The target was a GIY-YIG nuclease family protein from Arsenophonus.

Target sequence: MQYSNVVVQSSINSLEMVEYINAVAESANKQKSIAELDCHLDIIERLMISTQNKYYSICRAVYCHINSIIYEKTLDSLHSDSESGVYLIEFSDGLVKIGMTFTNFEKRLRAATNQNASSIIRYEFIPCNNPSKLESSLHRHVSHARSHGEFFKIDFDDCLRIAKVWAGKYQPQIKPK

Starting minibinder sequence: MSKAEKRLEELMEEMRRKKKEDPDKYAGSEASFFRNLFDNLSENYGADDETLLKELEEDAKAEEKAEKTYDKYKKQ

Here is the predicted structure of the unmutated complex.
Amino acid sequence: MQYSNVVVQSSINSLEMVEYINAVAESANKQKSIAELDCHLDIIERLMISTQNKYYSICRAVYCHINSIIYEKTLDSLHSDSESGVYLIEFSDGLVKIGMTFTNFEKRLRAATNQNASSIIRYEFIPCNNPSKLESSLHRHVSHARSHGEFFKIDFDDCLRIAKVWAGKYQPQIKPK
Amino acid sequence: MSKAEKRLEELMEEMRRKKKEDPDKYAGSEASFFRNLFDNLSENYGADDETLLKELEEDAKAEEKAEKTYDKYKKQ
Repeated sequence: MQYSNVVVQSSINSLEMVEYINAVAESANKQKSIAELDCHLDIIERLMISTQNKYYSICRAVYCHINSIIYEKTLDSLHSDSESGVYLIEFSDGLVKIGMTFTNFEKRLRAATNQNASSIIRYEFIPCNNPSKLESSLHRHVSHARSHGEFFKIDFDDCLRIAKVWAGKYQPQIKPK
Repeated sequence: MSKAEKRLEELMEEMRRKKKEDPDKYAGSEASFFRNLFDNLSENYGADDETLLKELEEDAKAEEKAEKTYDKYKKQ
């Protein structure tokens, strides 16, 4: 592929990879098709895996940006005020994914079941008005347990309890129990 | 201490500071990445001081670009 040919032929280095991630974001800004935007999300997810999360922060930022574009394009089809929030997914390998969505959790859960090698055991969705801020706070609070990217070696029930406390702090989407 | 070794120490310390101050922005960045690059080039390719310094500066430029990309697309 000519777009990525320079990166492949010249040995991938850090600057070229960062420029590629930025180019994916710029390409997504111009897309009108949700299907094409979904392909851009797939590219970003593959980059996070293939680089073992070396570029996690910018990949995540671009990923969230593309999701917000998709959300805006699907806004007329949205009927509920509860589409945004933070989610926790427990996998059979003992990892817990802490993620967020602006659109709806069911789409992200379906994507997760199709893209991960490990089976999903449990999940919870915590609706909130500022999922980006809540997610960032959670990642920071449990950073000591980070395995890679958005995945943490933490007990699901403990993680959920922490998430509910933080959600209550950012009023008033989820009440801790 | 060589120029490249001194630069490596500066970059590693700067990255540790940045990561402490903004863990989310630098979640995918590690001081060890600079060390790994330096050690690989030195131990496996016999890179001289000039080459090591050049490669460290390229990695530093990549980090600067990543920071700008993050700021441009950071979460709402």

All structures and binding effects described here were predicted by computation, and none was measured.

The first candidate carried glutamate in place of Lys72, and in silico its affinity fell far below that of the parent, the best design up to that point. On binder helix 3, the lysine had formed a salt bridge with target Glu26. The variant had no reliable pose, plausibly because like charges now faced each other.

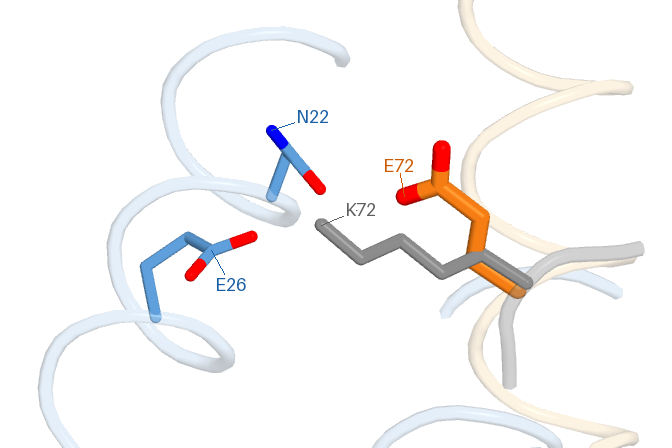
Glutamate (orange) in place of Lys72 (gray), overlaid on the parent's pose, with target Asn22 and Glu26 (blue). Each close-up shows one of several predicted models, with close polar atoms joined by dashes; the discussion ignores those that don't recur across predictions.

With glutamate in place of Ala62, the interface was predicted to bind worse. This helix 3 alanine had rested against target Ser14 and Leu15, where a larger, more polar group probably fitted poorly. The variant could not be placed with confidence.

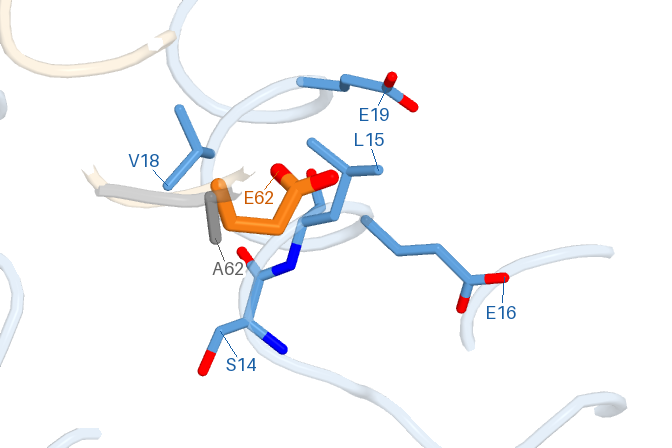
Glutamate in place of Ala62, overlaid on the parent's pose, near target Ser14, Leu15 and Glu19.

The binder was next given leucine in place of Ala66, and a large predicted impairment followed. The helix 3 alanine had sat against target Val18 and Ile58. No dependable complex emerged, suggesting that this hydrophobic spot lacked room for leucine.

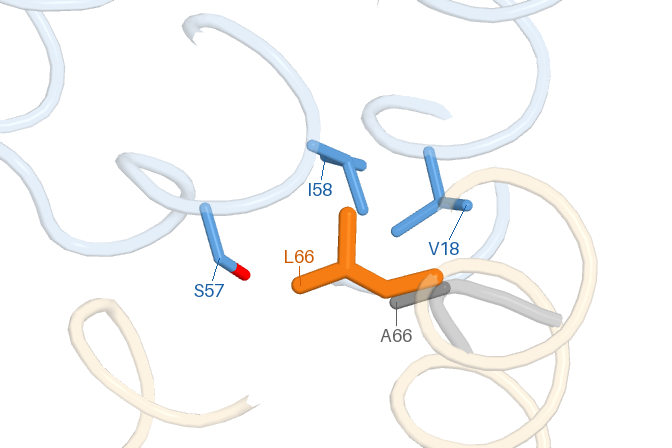
Leucine in place of Ala66, overlaid on the parent's pose, with target Val18, Ser57 and Ile58.

Arginine in place of Tyr73 severely compromised the computed affinity. From helix 3, the tyrosine had covered target Ala25, Ala61, Val62 and His65 and hydrogen-bonded to Glu26. The variant's pose was uncertain; a flexible, charged chain presumably could not replace the ring on this largely nonpolar patch.

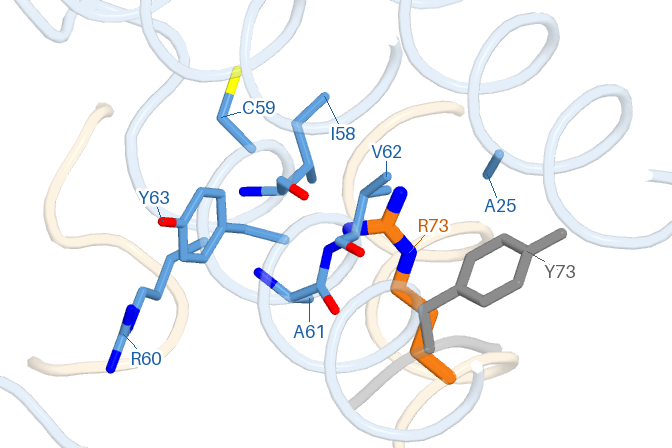
Arginine in place of Tyr73, overlaid on the parent's pose, near target Ala25, Ala61 and Val62.

With aspartate in place of Phe33, affinity improved in silico, and this candidate became the parent. The phenylalanine, on helix 2, had leaned on target Lys54, whereas aspartate only grazed it. A negative charge near the lysine may have helped, although no salt bridge was modelled.

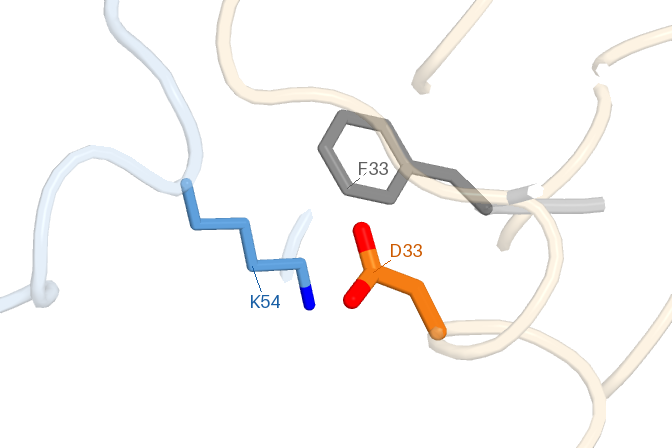
Aspartate in place of Phe33, with target Lys54.

The candidate with valine in place of Leu41 was predicted to bind about as well as the parent, which was retained. The helix 2 leucine had made no consistent contact with the target. Valine met target Val7, apparently to little effect.

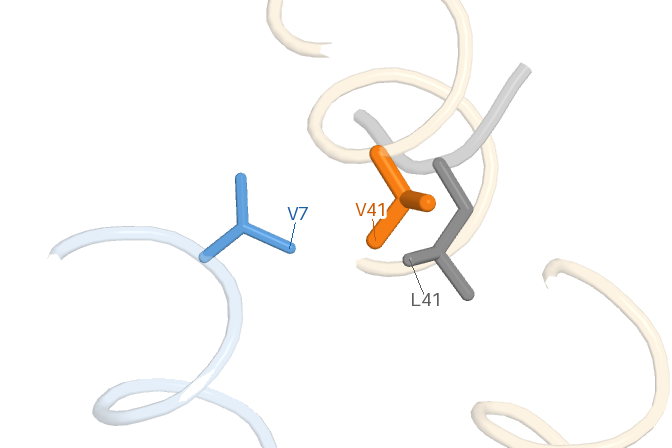
Valine in place of Leu41, with target Val7.

Methionine was put in place of Lys65, and modelled binding was greatly impaired. The lysine, on helix 3, had lain against target Val18. The variant gave no trustworthy pose, and that contact did not explain why a nonpolar replacement fared so poorly.

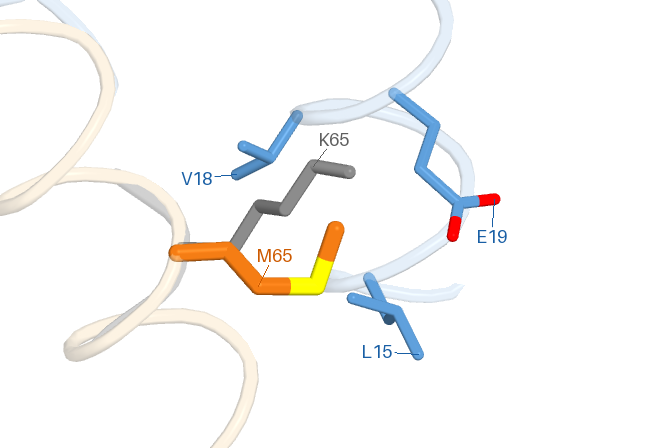
Methionine in place of Lys65, overlaid on the parent's pose, with target Leu15, Val18 and Glu19.

Leucine in place of Lys65 gave a much improved predicted affinity and was carried forward. Leucine kept the contact with target Val18 and added Glu19, while binder Thr69 gained a hydrogen bond to target Asn22. Given the methionine result, leucine's branched shape probably mattered more than hydrophobicity or loss of charge alone.

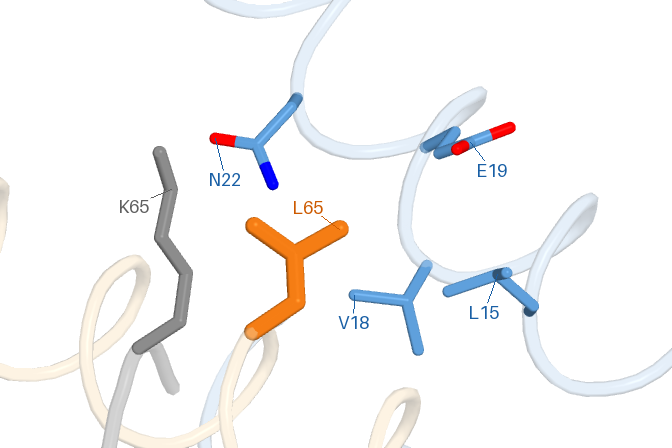
Leucine in place of Lys65, with target Leu15, Val18, Glu19 and Asn22.

With arginine in place of Ala62, affinity in silico declined steeply. The binder shifted, and instead of meeting target Ser14 and Leu15, the arginine lay against Val165, Trp166 and Lys169, hydrogen-bonding to the Val165 backbone. Binder Leu65 and Ala66 lost their contacts with target Glu19 and Val18, respectively. Like glutamate, arginine seemed too large or polar for the original site.

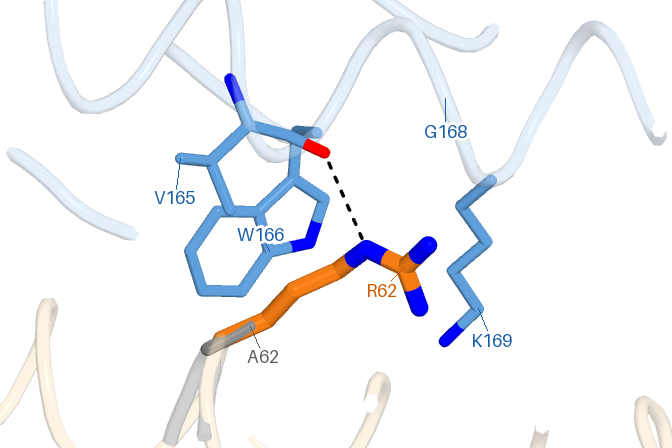
Arginine in place of Ala62, with the parent overlaid on the new pose, near target Val165, Trp166 and Lys169.

A candidate combining aspartate in place of Glu58 with isoleucine in place of Thr69, both on helix 3, was predicted to bind better and became the parent. Glu58 had brushed target Ser11 and Leu15, while aspartate made no lasting contact. Isoleucine gave up the hydrogen bond to target Asn22 but still packed against Asn22 and Ile58 and also reached Val18. Binder Tyr73 gained a hydrogen bond to target Asn29. Added nonpolar packing may have contributed, but neither substitution was tested alone.

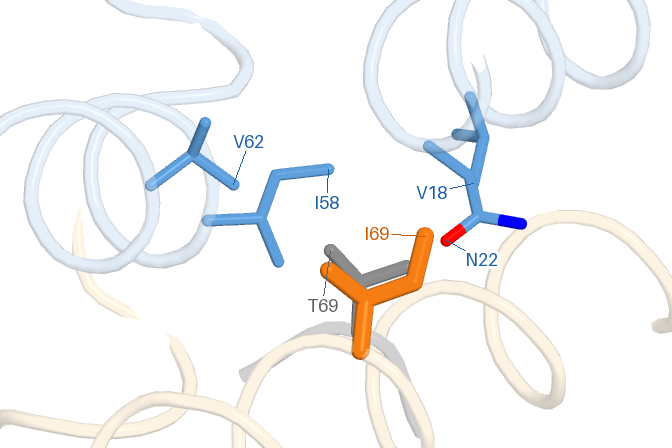
Isoleucine in place of Thr69, with target Val18, Asn22, Ile58 and Val62.

The binder then received leucine in place of Asp59, and predicted binding suffered heavily. The helix 3 aspartate had hydrogen-bonded to target Ser14. Leucine, whose side chain cannot make that bond, scarcely reached the serine, so the lost polar contact was a likely cause.

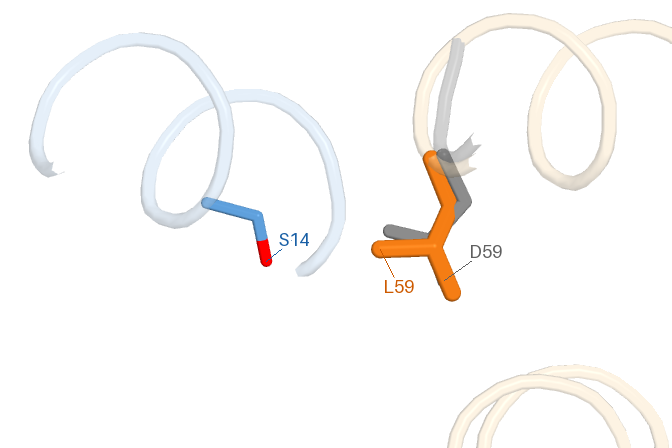
Leucine in place of Asp59, with the parent overlaid on the new pose, beside target Ser14.

Serine in place of Leu37 improved the computed affinity and was kept. Neither residue at this helix 2 position steadily touched the target. Elsewhere, binder Lys61 came to rest on target Leu15, and binder Ala66 lost contact with target Val18. The benefit was presumably indirect, and the contacts left its origin unclear.

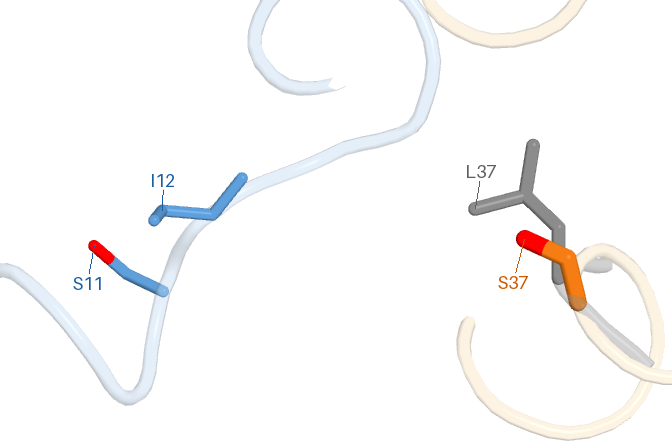
Serine in place of Leu37, with target Ser11 and Ile12.

With aspartate in place of Tyr73, modelled affinity dropped far below the parent's. The tyrosine had spanned target Ala25, Ala61, Val62 and His65 while hydrogen-bonding to Asn29. As with arginine, no convincing pose was found, consistent with a patch that preferred an aromatic ring to either charge.

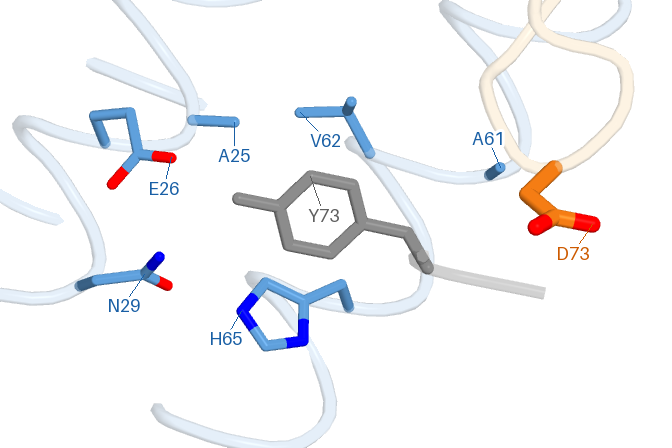
Aspartate in place of Tyr73, overlaid on the parent's pose, near target Ala25, Asn29, Ala61, Val62 and His65.

For methionine in place of Tyr26, the interface was predicted to bind much worse. This loop tyrosine had only skimmed target Ser57, too little to explain why the variant lacked a reliable pose. The ring may have supported the shape of the binder's loop.

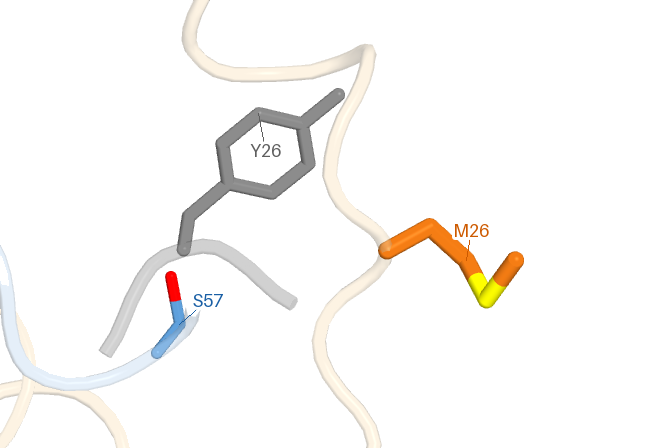
Methionine in place of Tyr26, overlaid on the parent's pose, with target Ser57.

Serine was introduced in place of Ala27, and a large loss of predicted binding followed. The loop alanine had packed against target Tyr56 and shared a backbone-to-backbone hydrogen bond with Ser57. Serine still made a backbone hydrogen bond to target Ser57 and added a bond to the Lys54 backbone, while binder Tyr70 gained contact with target Ala61. These additions apparently did not offset the loss of packing on Tyr56.

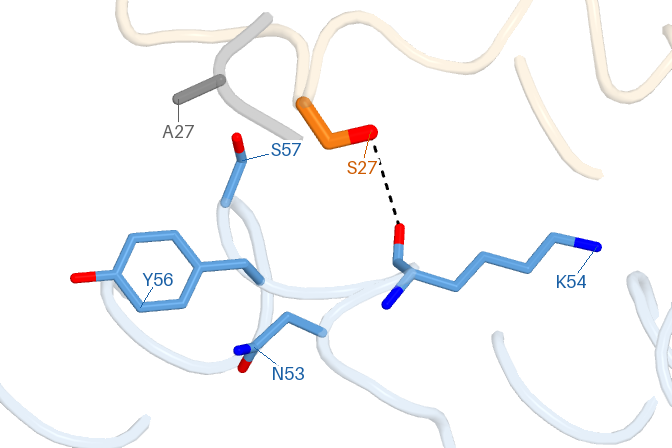
Serine in place of Ala27, with target Asn53, Lys54, Tyr56 and Ser57.

Tyrosine in place of Gly28 left the computed affinity badly compromised. The loop glycine had lightly touched target Asn53, Lys54 and Tyr56. The new ring packed against Asn53 and Tyr56, and binder Ala66 regained target Val18. However, binder Ala27 lost its backbone-to-backbone bond with target Ser57, and binder Asp33 lost contact with target Lys54, suggesting that the bulk displaced the loop.

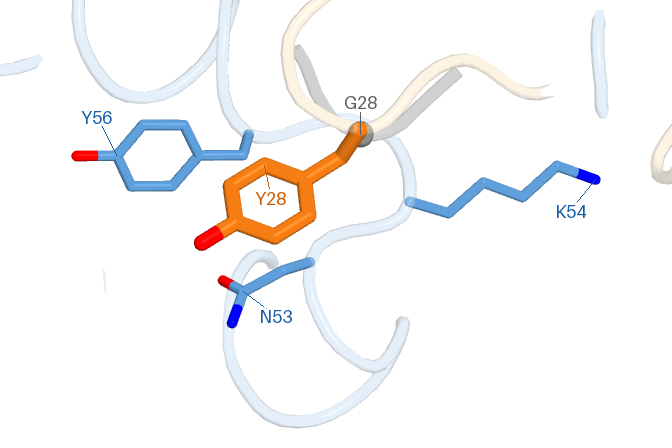
Tyrosine in place of Gly28, with the parent overlaid on the new pose, near target Asn53, Lys54 and Tyr56.

With serine in place of Ala62, affinity declined in silico. Serine kept the contact with target Leu15 and exchanged packing on Ser14 for a hydrogen bond, while binder Lys61 lost its own contact with Leu15. Since even this small polar residue fared worse, the site appeared to favor a side chain both small and nonpolar.

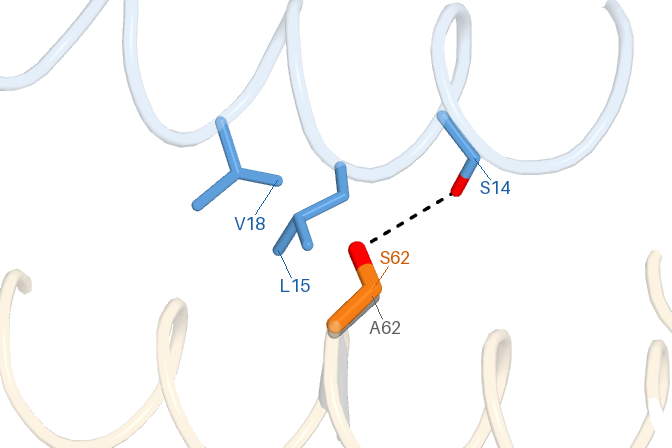
Serine in place of Ala62, with the parent overlaid on the new pose, near target Ser14, Leu15 and Val18.

The best design overall carried aspartate in place of Phe33, serine in place of Leu37, aspartate in place of Glu58, leucine in place of Lys65 and isoleucine in place of Thr69. Its interface was modelled with confidence, and it was predicted to bind far better than the starting design.

Final sequence: MSKAEKRLEELMEEMRRKKKEDPDKYAGSEASDFRNSFDNLSENYGADDETLLKELEDDAKAEELAEKIYDKYKKQ

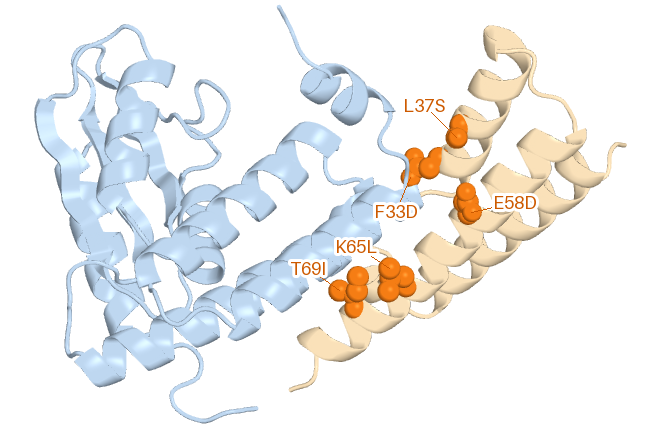
The final complex, with the target in pale blue, the binder in pale orange and side chains that differ from the start as orange spheres.

Taken together, the predictions favored a binder whose helix 3 presented a closely fitted nonpolar face: alanine at 62 against target Ser14 and Leu15, alanine at 66 against Ile58, leucine at 65 against Val18 and Glu19, and tyrosine at 73 over Ala25, Ala61, Val62 and His65. Isoleucine at 69 also suited this face, though it was tested only in a pair. Polar residues were favored where they had partners, namely binder Asp59 near target Ser14, Lys72 opposite Glu26 and Asp33 near Lys54. In the binder loop beside target Tyr56 and Ser57, the models preferred to keep Tyr26 and the small Ala27 and Gly28. They disfavored bulk at binder positions 28, 62 and 66, serine at 27 and 62, methionine at 26 and 65, leucine at 59, charge reversal at 72 and either charge at 73.